User: The target is a DUF4375 domain-containing protein from Pseudomonadota.

Target sequence: MVMAMPINATEAEDQALYIKRLKYEYDNRTFAYLGMKKAAHVLQDEPAGVFYQAYYDLEVVNQQIYTRSAVALNFDYKAGWFTRFRGHAGGFAAHFITFSPESLIRIIVPYIPKLEQLRDLAEPRYQAFFDYVVAQEQAQLEASQVAKTDGWEQGAVVLRAFVDRIDIDKVAASSDEQ

Starting minibinder: SARELLREIAESLLSILKELGYDGVEEIRKKVDSGDFTVDDVLELVDILARNSDFYYMVRWYRVAVEDLGKEEQ

Co-folded model of the target and the binder:
């Protein structure tokens, strides 16, 4: 609707960073979706498999939320990125044999501030979606911390509880939100 | 084994860097091919990817994996 008037140099830098971070987050959701699908399958007979199945279920819901939201955001993420990394999925899955809950915490903690930055740069009308973007990563952190202290199956309970309370229509960005 | 997984990771990183058009890894490629690579060689590939891409999440996954596998070799 609105082609923004030219903004000052700082606003132009913020817009460029927003688009970069948004593209990055969409790529990361695809990467995580494929990774968790494989991990849940490979580790299905292990206690960690219960955790990765719950994680995969979260990423399945994320695909619905992010795909719908991309339409509302008028954001074109490229399927070509997705295709280029399918060939690495086998080697990627092999890494999960060695991951501990501490390994997952080390992955997630530095990423959350980048998602908070993305949210801060986003238009206020999409606040619910970007709050979800931060919240879903925070749920992953909480689940991994619980897995560290109480075991994989208890971490899976945290993820399952988060997934069960998701209201896609409430959190996904929509053109009808106006 | 840890060694075999590290080699698979190195091959994957070299493949990604080639796809990105980065060709400054010839010495590490030789080490991987000859089996003489170290954990630090693989961490350098991760660092090169981090500096030459916006793939933050994938870079973190690889870095953590290499660090964990490096501990197993010690």
């Amino acid at each position: 609707m609105v082609m923004a008037m030219p903004i000052n140099a700082t606003e132009a830098e913020d817009q460029a960073l927003y688009i970069k971070r948004l593209k990055y987050e969409y790529d990361n959701r695809t990467f995580a979706y494929l990774g968790m699908k494989k991990a849940a399958h490979v580790l299905q007979d292990e206690p960690a498999g219960v955790f990765y199945q719950a994680y995969y279920d979260l990423e399945v819901v994320n695909q619905q939320i992010y795909t719908r939201s991309a339409v509302a955001l008028n954001f074109d993420y490229k399927a070509g990125w997705f295709t280029r990394f399918r060939g690495h999925a086998g080697g990627f899955a092999a890494h999960f044999i060695t991951f501990s809950p501490e390994s997952l915490i080390r992955i997630i903690v530095p990423y959350i501030p980048k998602l908070e930055q993305l949210r801060d740069l986003a238009e206020p009308r999409y606040q619910a979606f970007f709050d979800y973007v931060v919240a879903q990563e925070q749920a992953q952190l909480e689940a991994s911390q619980v897995a560290k202290t109480d075991g994989w199956e208890q971490g899976a309970v945290v993820l399952r509880a988060f997934v069960d309370r998701i209201d896609i229509d409430k959190v996904a960005a929509s053109s009808d939100e106006q | 084994s840890a060694r075999e997984l590290l080699r698979e990771i190195a091959e994957s990183l070299l493949s990604i860097l080639k796809e990105l058009g980065y060709d400054g890894v010839e010495e590490i490629r030789k080490k991987v091919d000859s089996g003489d690579f170290t954990v630090d060689d693989v961490l350098e590939l991760v660092d090169i990817l981090a500096r030459n891409s916006d793939f933050y999440y994938m870079v973190r996954w690889y870095r953590v994996a290499v660090e964990d596998l490096g501990k197993e070799e010690q």

Expert: All structures and outcomes here are computed predictions, not experimental measurements.

User: The first trial is Leu5Arg/Met58Ile. Binder Leu5 grazes target Ala94 and Thr98, while Met58 rests against target Phe31 and Phe85. Does the pair cost any binding?

Expert: No, predicted binding improves, making this the baseline. Arg5 grazes target Thr98, Ile58 meets target Phe31 and Phe82, and binder Tyr57 gains a hydrogen bond to target Glu137. Branched isoleucine may suit the aromatic patch, but neither replacement is tested alone.

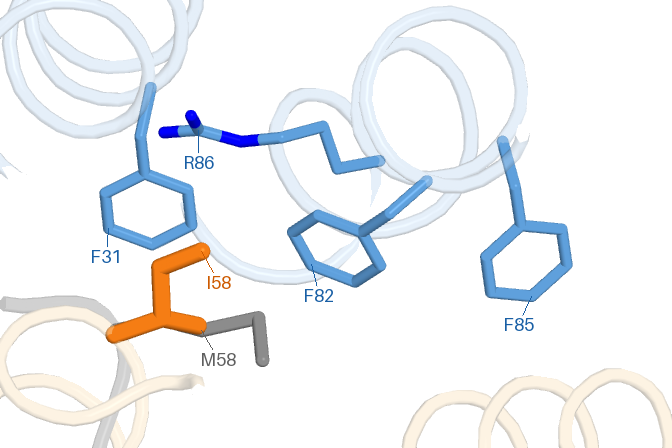
Met58Ile, with the old side chain gray, the new one orange, and target Phe31, Phe82 and Phe85 blue. The close-ups each come from a single predicted structure, whose polar contacts are dashed; some don't hold up in repeat predictions, and the text doesn't count them.

User: In a binder loop, Asp54 makes a backbone hydrogen bond to target Tyr24, and Phe55 contacts target Trp81. Does Asp54Ser/Phe55Tyr favour or disfavour complex formation?

Expert: Neither, by prediction, so the baseline stays. Tyr55 adds target Phe85 and a hydrogen bond to target Arg84, but Ser54 loses its predecessor's bond. Gains and losses may cancel.

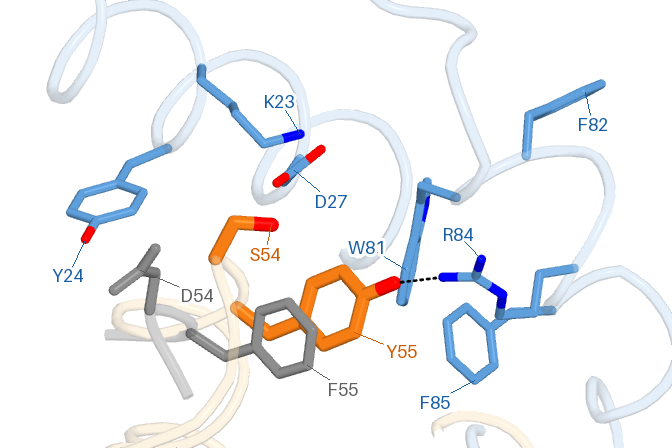
Asp54Ser/Phe55Tyr near target Tyr24, Trp81, Arg84 and Phe85.

User: Binder Ile58 touches target Phe31 and Phe82. Should we expect improvement from Ile58Val?

Expert: No, expect no meaningful change; Ile58 stays. Valine keeps only target Phe31, suggesting the other contact adds little.

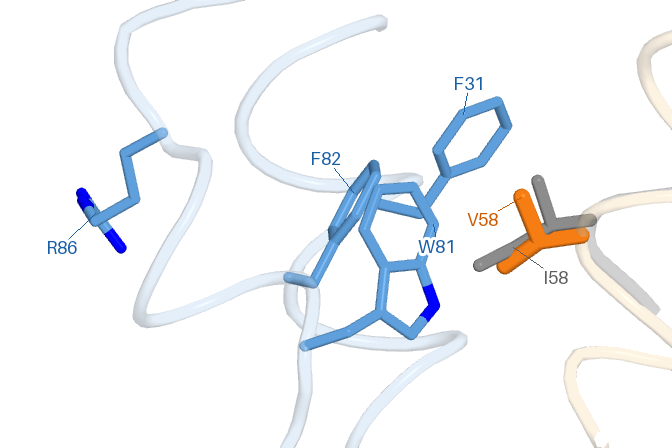
Ile58Val beside target Phe31 and Phe82.

User: Ile9, in binder helix 1, has no steady target contact. Does Ile9Gly cost anything?

Expert: No, modelled binding holds, and the baseline is unchanged. Glycine just brushes target Phe96; there is apparently little to lose here.

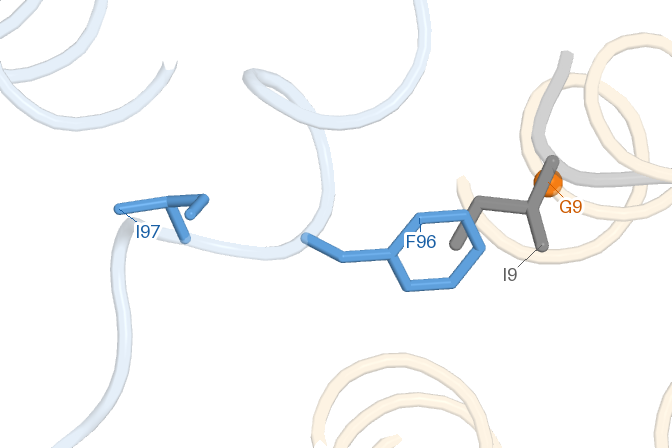
Ile9Gly near target Phe96 and Ile97.

User: In binder helix 4, Arg60 hydrogen-bonds to the backbone of target Arg106, and Glu67 forms a salt bridge with that residue. Is complex formation favoured by Arg60Asp/Glu67Trp?

Expert: It is predicted to be disfavoured, so both are dropped. Asp60 bonds to target Tyr24, Trp67 lies against target Arg106, and the binder shifts position. Reversing one charge and removing another probably upsets the polar anchoring.

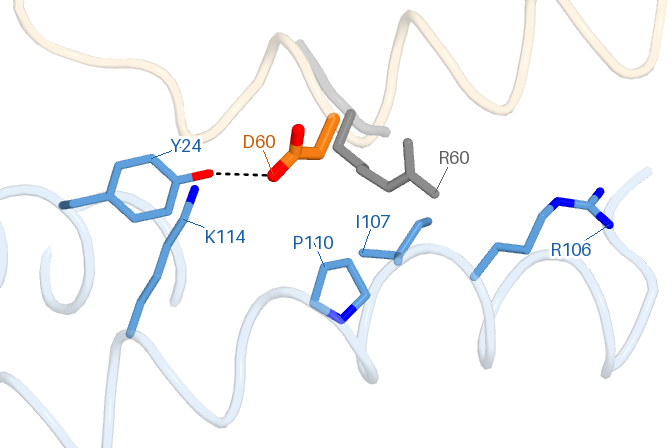
Arg60Asp with target Tyr24, Arg106 and Ile107.

User: Binder Ser12 and Leu20 lack steady contacts, Tyr57 touches target Asn28, Ile107, Tyr111 and Glu137, and Ala65 meets target Phe99. Should Ser12Phe/Leu20Ile/Tyr57Ser/Ala65Leu improve the binder?

Expert: Yes, improvement is expected, and all four enter the baseline. Phe12 nestles against target His88, Gly91, Phe92 and His95. Ser57 hydrogen-bonds to the target backbone at Tyr24 and Asn28, Leu65 keeps target Phe99, and Ile20 remains unengaged. Binder Arg60 now reaches target Asn28, Ile107 and Tyr111, perhaps using room the tyrosine vacates. The credit cannot be divided.

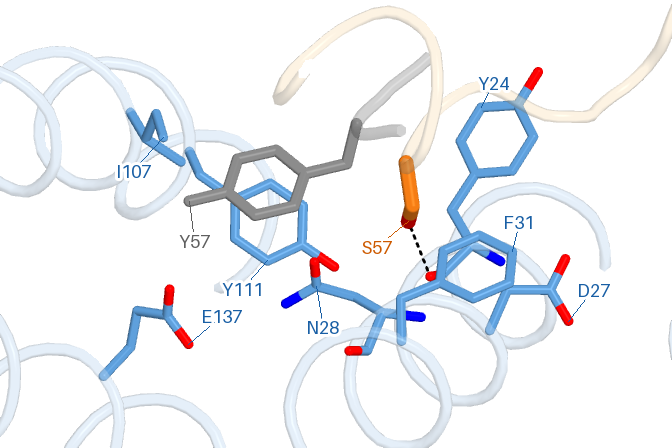
Tyr57Ser among target Tyr24, Asn28, Phe31 and Tyr111.

User: Binder Lys71 sits near target Arg106, also positive. Does Lys71Arg cost binding?

Expert: No cost is predicted, nor any gain, so Lys71 stays. Arginine presumably preserves the same repulsion.

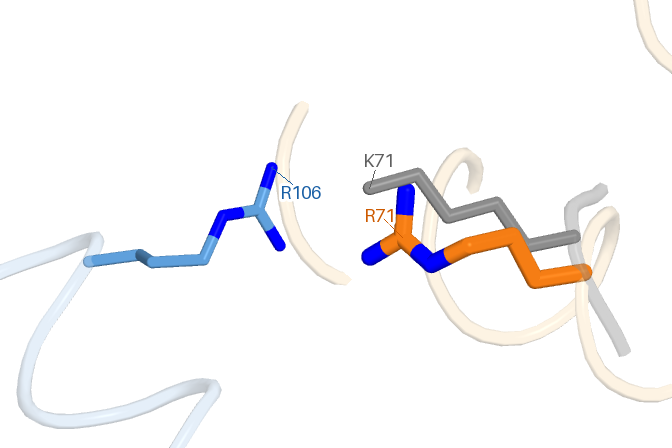
Lys71Arg beside target Arg106.

User: Binder Arg5 skims target Ala94, Ile97 and Thr98, and Glu19 bonds to target His88. Phe55 touches target Trp81 and Phe85, while Ser57 bonds to the target backbone. Does Arg5Leu/Glu19Asp/Phe55Pro/Ser57Pro favour or disfavour the complex?

Expert: It disfavours the modelled complex, and the baseline stands. Leu5, Asp19 and Pro55 make only glancing contacts, and Pro57 touches target Tyr24 and Asn28 without hydrogen bonds. Lost aromatic packing and polar bonds likely contribute, and proline may strain the binder's helix.

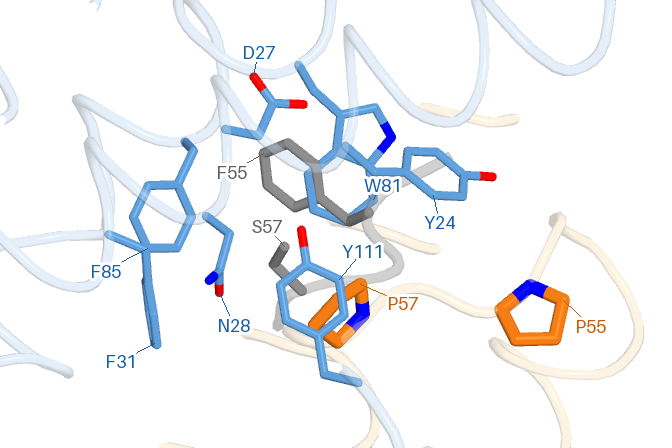
Phe55Pro/Ser57Pro near target Tyr24, Asn28, Trp81 and Phe85.

User: Binder Glu8 brushes target His95; Arg60 bonds to target Asn28 and the Ile107 backbone and leans on target Tyr111. Should Glu8Gln/Arg60Leu help?

Expert: No, expect a decline; neither is kept. Gln8 makes the same light contact, but Leu60 only rests on target Ile107. Its side chain cannot hydrogen-bond, which is the likelier cause.

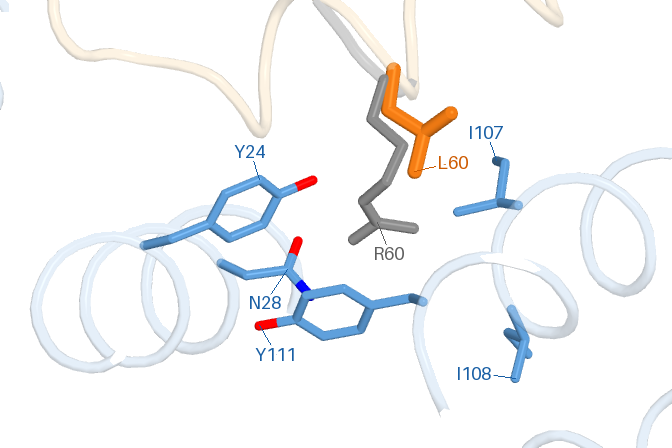
Arg60Leu with target Asn28, Ile107 and Tyr111.

User: Binder Arg5 lightly touches the target around Thr98, and Tyr56 lies against target Tyr24 and Tyr111. Does Arg5Asn/Tyr56Trp cost binding?

Expert: Yes, predicted binding drops, so the baseline stays. Asn5 grazes target Thr98, and Trp56 keeps target Tyr24 but loses Tyr111. The larger ring may fit that pair poorly.

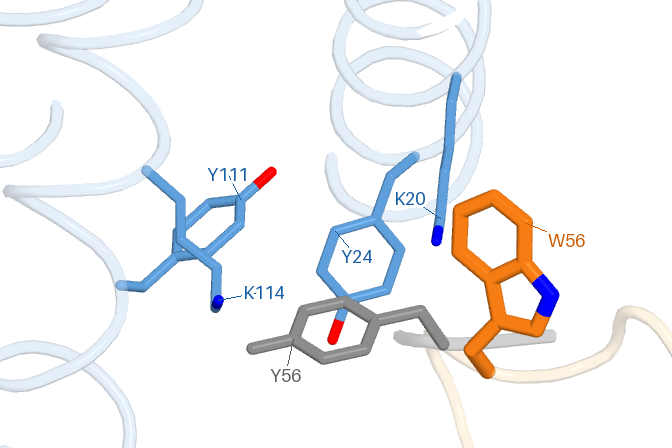
Tyr56Trp beside target Tyr24 and Tyr111.

User: Binder loop residue Val25 has no steady contact, whereas Trp61 bonds to target Asn28 and touches target Phe96, Phe99, Leu104 and Ile107. Is association favoured by Val25Thr/Trp61Phe?

Expert: It is computed to be disfavoured, and neither carries forward. Thr25 stays unengaged, while Phe61 contacts target Phe31, His95, Phe96 and Phe99. Losing tryptophan's hydrogen bond and reach may matter, though the loop replacement could too.

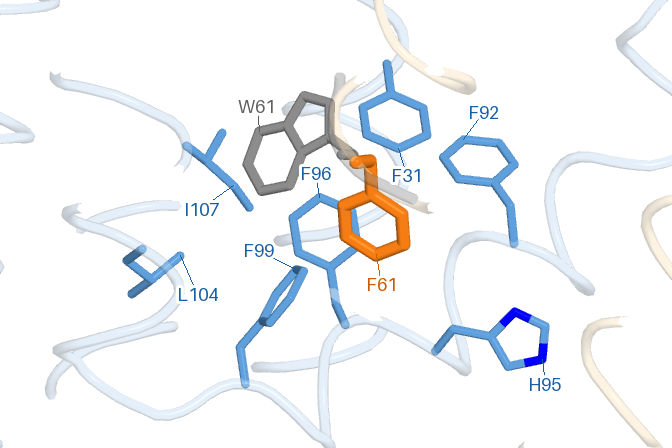
Trp61Phe among target Phe31, Phe96, Phe99 and Leu104.

User: Binder Phe12 covers the target patch from His88 to His95, and Tyr56 touches target Tyr24 and Tyr111. Tyr62 contacts target Phe92 and bonds to its neighbour His95, while Leu65 meets target Phe99. Should we expect improvement from Phe12Trp/Tyr56Met/Tyr62Ser/Leu65Asn?

Expert: No, expect a decline; the baseline remains. Trp12 loses target His95, Met56 loses target Tyr111, Ser62 has no steady partner, and Asn65 puts a polar group against target Phe99. Poorer hydrophobic packing is plausible, but no single replacement can be blamed.

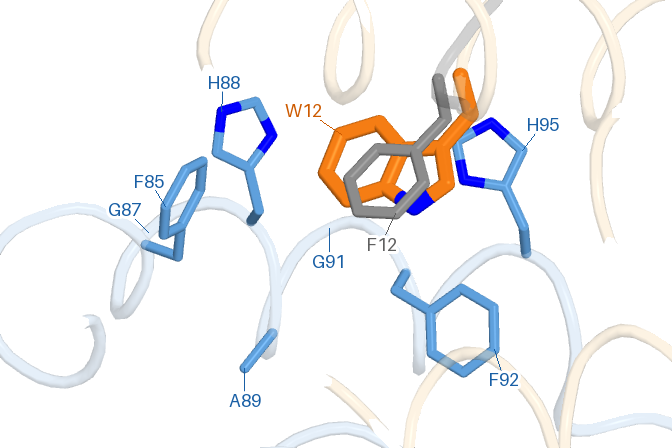
Phe12Trp near target His88, Gly91, Phe92 and His95.

User: Binder Glu19 hydrogen-bonds to target His88, and Ser57 to the backbone of target Tyr24 and Asn28. Does Glu19Thr/Ser57Leu cost anything?

Expert: Yes, modelled binding weakens, so both are discarded. Thr19 still touches target His88 and Leu57 target Asn28, but without those bonds. Packing alone seems a poor substitute.

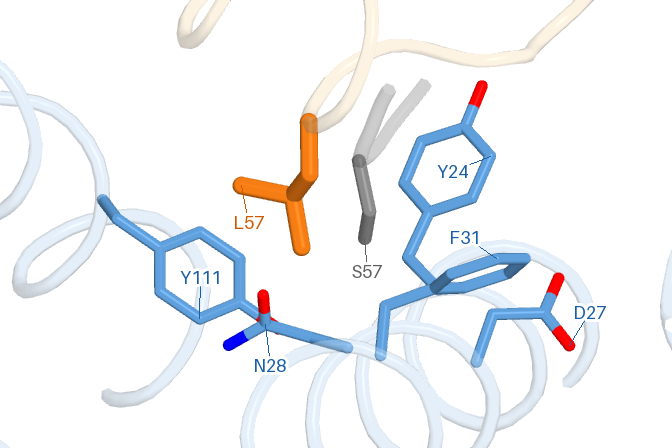
Ser57Leu beside target Tyr24, Asn28 and Phe31.

User: Binder Tyr62 lies against target Phe92 and His95, bonding to the latter. Does Tyr62Ser alone favour or disfavour complex formation?

Expert: Formation is predicted to be strongly favoured, and this becomes the baseline. Ser62 merely grazes target Phe92, but binder Phe55 and Ile58 gain target His88, and binder Ser57 gains a hydrogen bond to target Asn28. Removing the bulky ring may let the binder settle better. The earlier combination containing this replacement apparently masks its benefit.

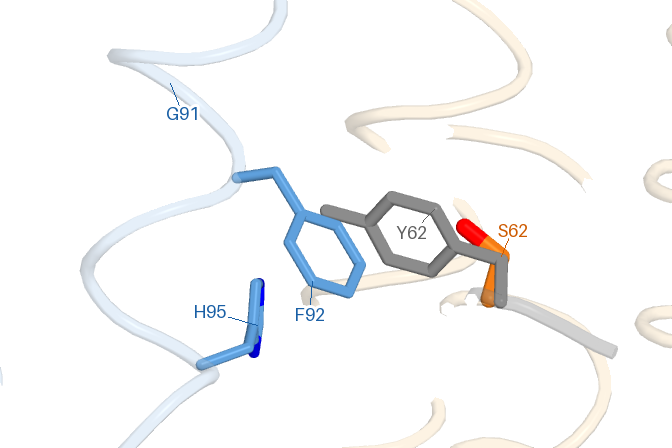
Tyr62Ser with target Gly91, Phe92 and His95.

User: Binder Trp61 now touches target Phe31, Phe92, Phe96, Phe99, Leu104 and Ile107. Should Trp61Phe alone improve things?

Expert: No, expect no meaningful change; Trp61 stays. Phenylalanine keeps all but target Leu104, so a smaller aromatic seems sufficient here. The earlier decline could reflect Val25Thr, or a tryptophan hydrogen bond that this baseline lacks.

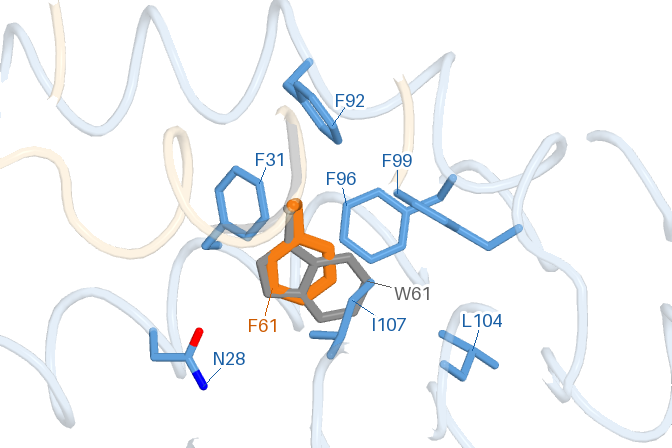
Trp61Phe amid target Phe31, Phe92, Phe96, Phe99 and Ile107.

User: Binder Glu8 skims target His95, and Leu65 sits among target Phe92, His95, Thr98 and Phe99. Does Glu8Lys/Leu65His cost binding?

Expert: Yes, the predicted loss is large, and neither is kept. Lys8 has no steady contact; His65 bonds to target Thr98 but loses target Phe92. Binder Glu19 and Phe55 also lose their interactions with target His88. A polar ring may disrupt this largely hydrophobic site, though the charge reversal could contribute.

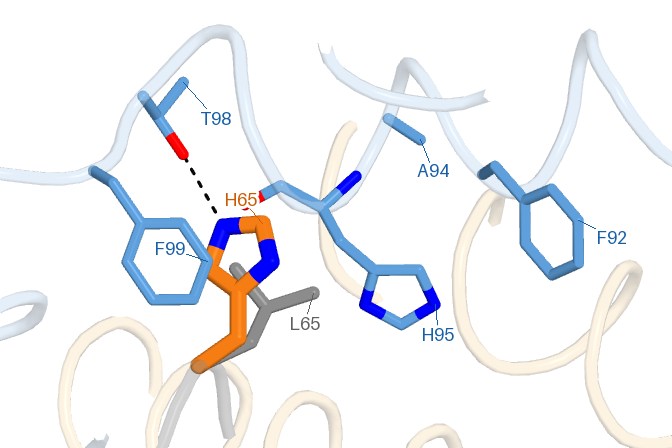
Leu65His among target Phe92, His95, Thr98 and Phe99.

User: Binder Lys71 still neighbours target Arg106. Does Lys71Arg favour or disfavour the complex on this baseline?

Expert: Neither; predicted formation is unaffected and lysine stays. The like charges remain close, probably explaining the tie.

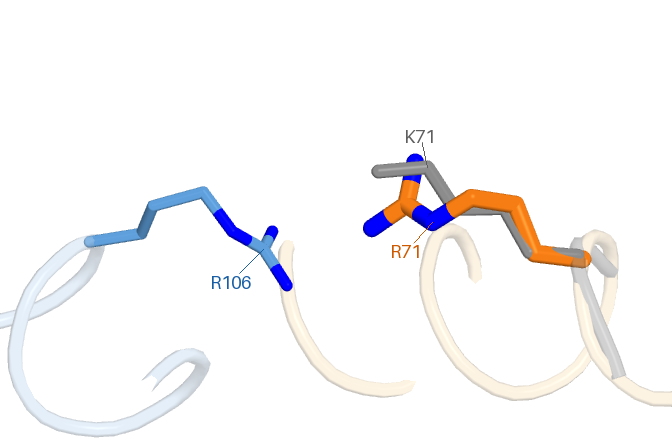
Lys71Arg near target Arg106.

User: Which design is best overall, and what does this target want?

Expert: The best carries Leu5Arg/Ser12Phe/Leu20Ile/Tyr57Ser/Met58Ile/Tyr62Ser/Ala65Leu and is predicted to bind far better than the start.

Its sequence: SARERLREIAEFLLSILKEIGYDGVEEIRKKVDSGDFTVDDVLELVDILARNSDFYSIVRWSRVLVEDLGKEEQ

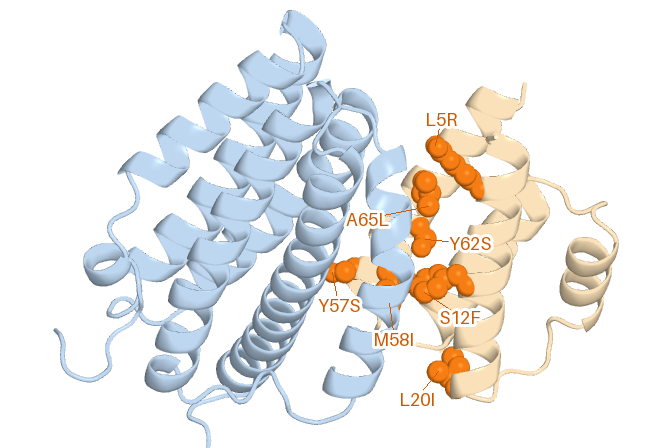
The final complex, with the target pale blue, the binder pale orange and side chains differing from the start as orange spheres.

The predictions favour a hydrophobic binder face against the target's aromatic helices. Its centre is an aromatic at binder position 61 and leucine at 65, both against target Phe92 and Phe99. Binder Phe12, Phe55 and Ile58 gather around target His88, and binder Tyr56 spans target Tyr24 and Tyr111. Small serines are favoured at binder positions 57 and 62, the first for hydrogen bonding and the second apparently for room.

Polar contacts complete the modelled interface: binder Arg60 with target Asn28, binder Glu19 with target His88, and binder Glu67 and Asp68 with target Arg106.

The predictions discourage tyrosine at binder position 62. On evidence from combined replacements only, they also discourage removing Arg60, replacing Tyr56, proline at 55 or 57, leucine at 57, and polar side chains at 65.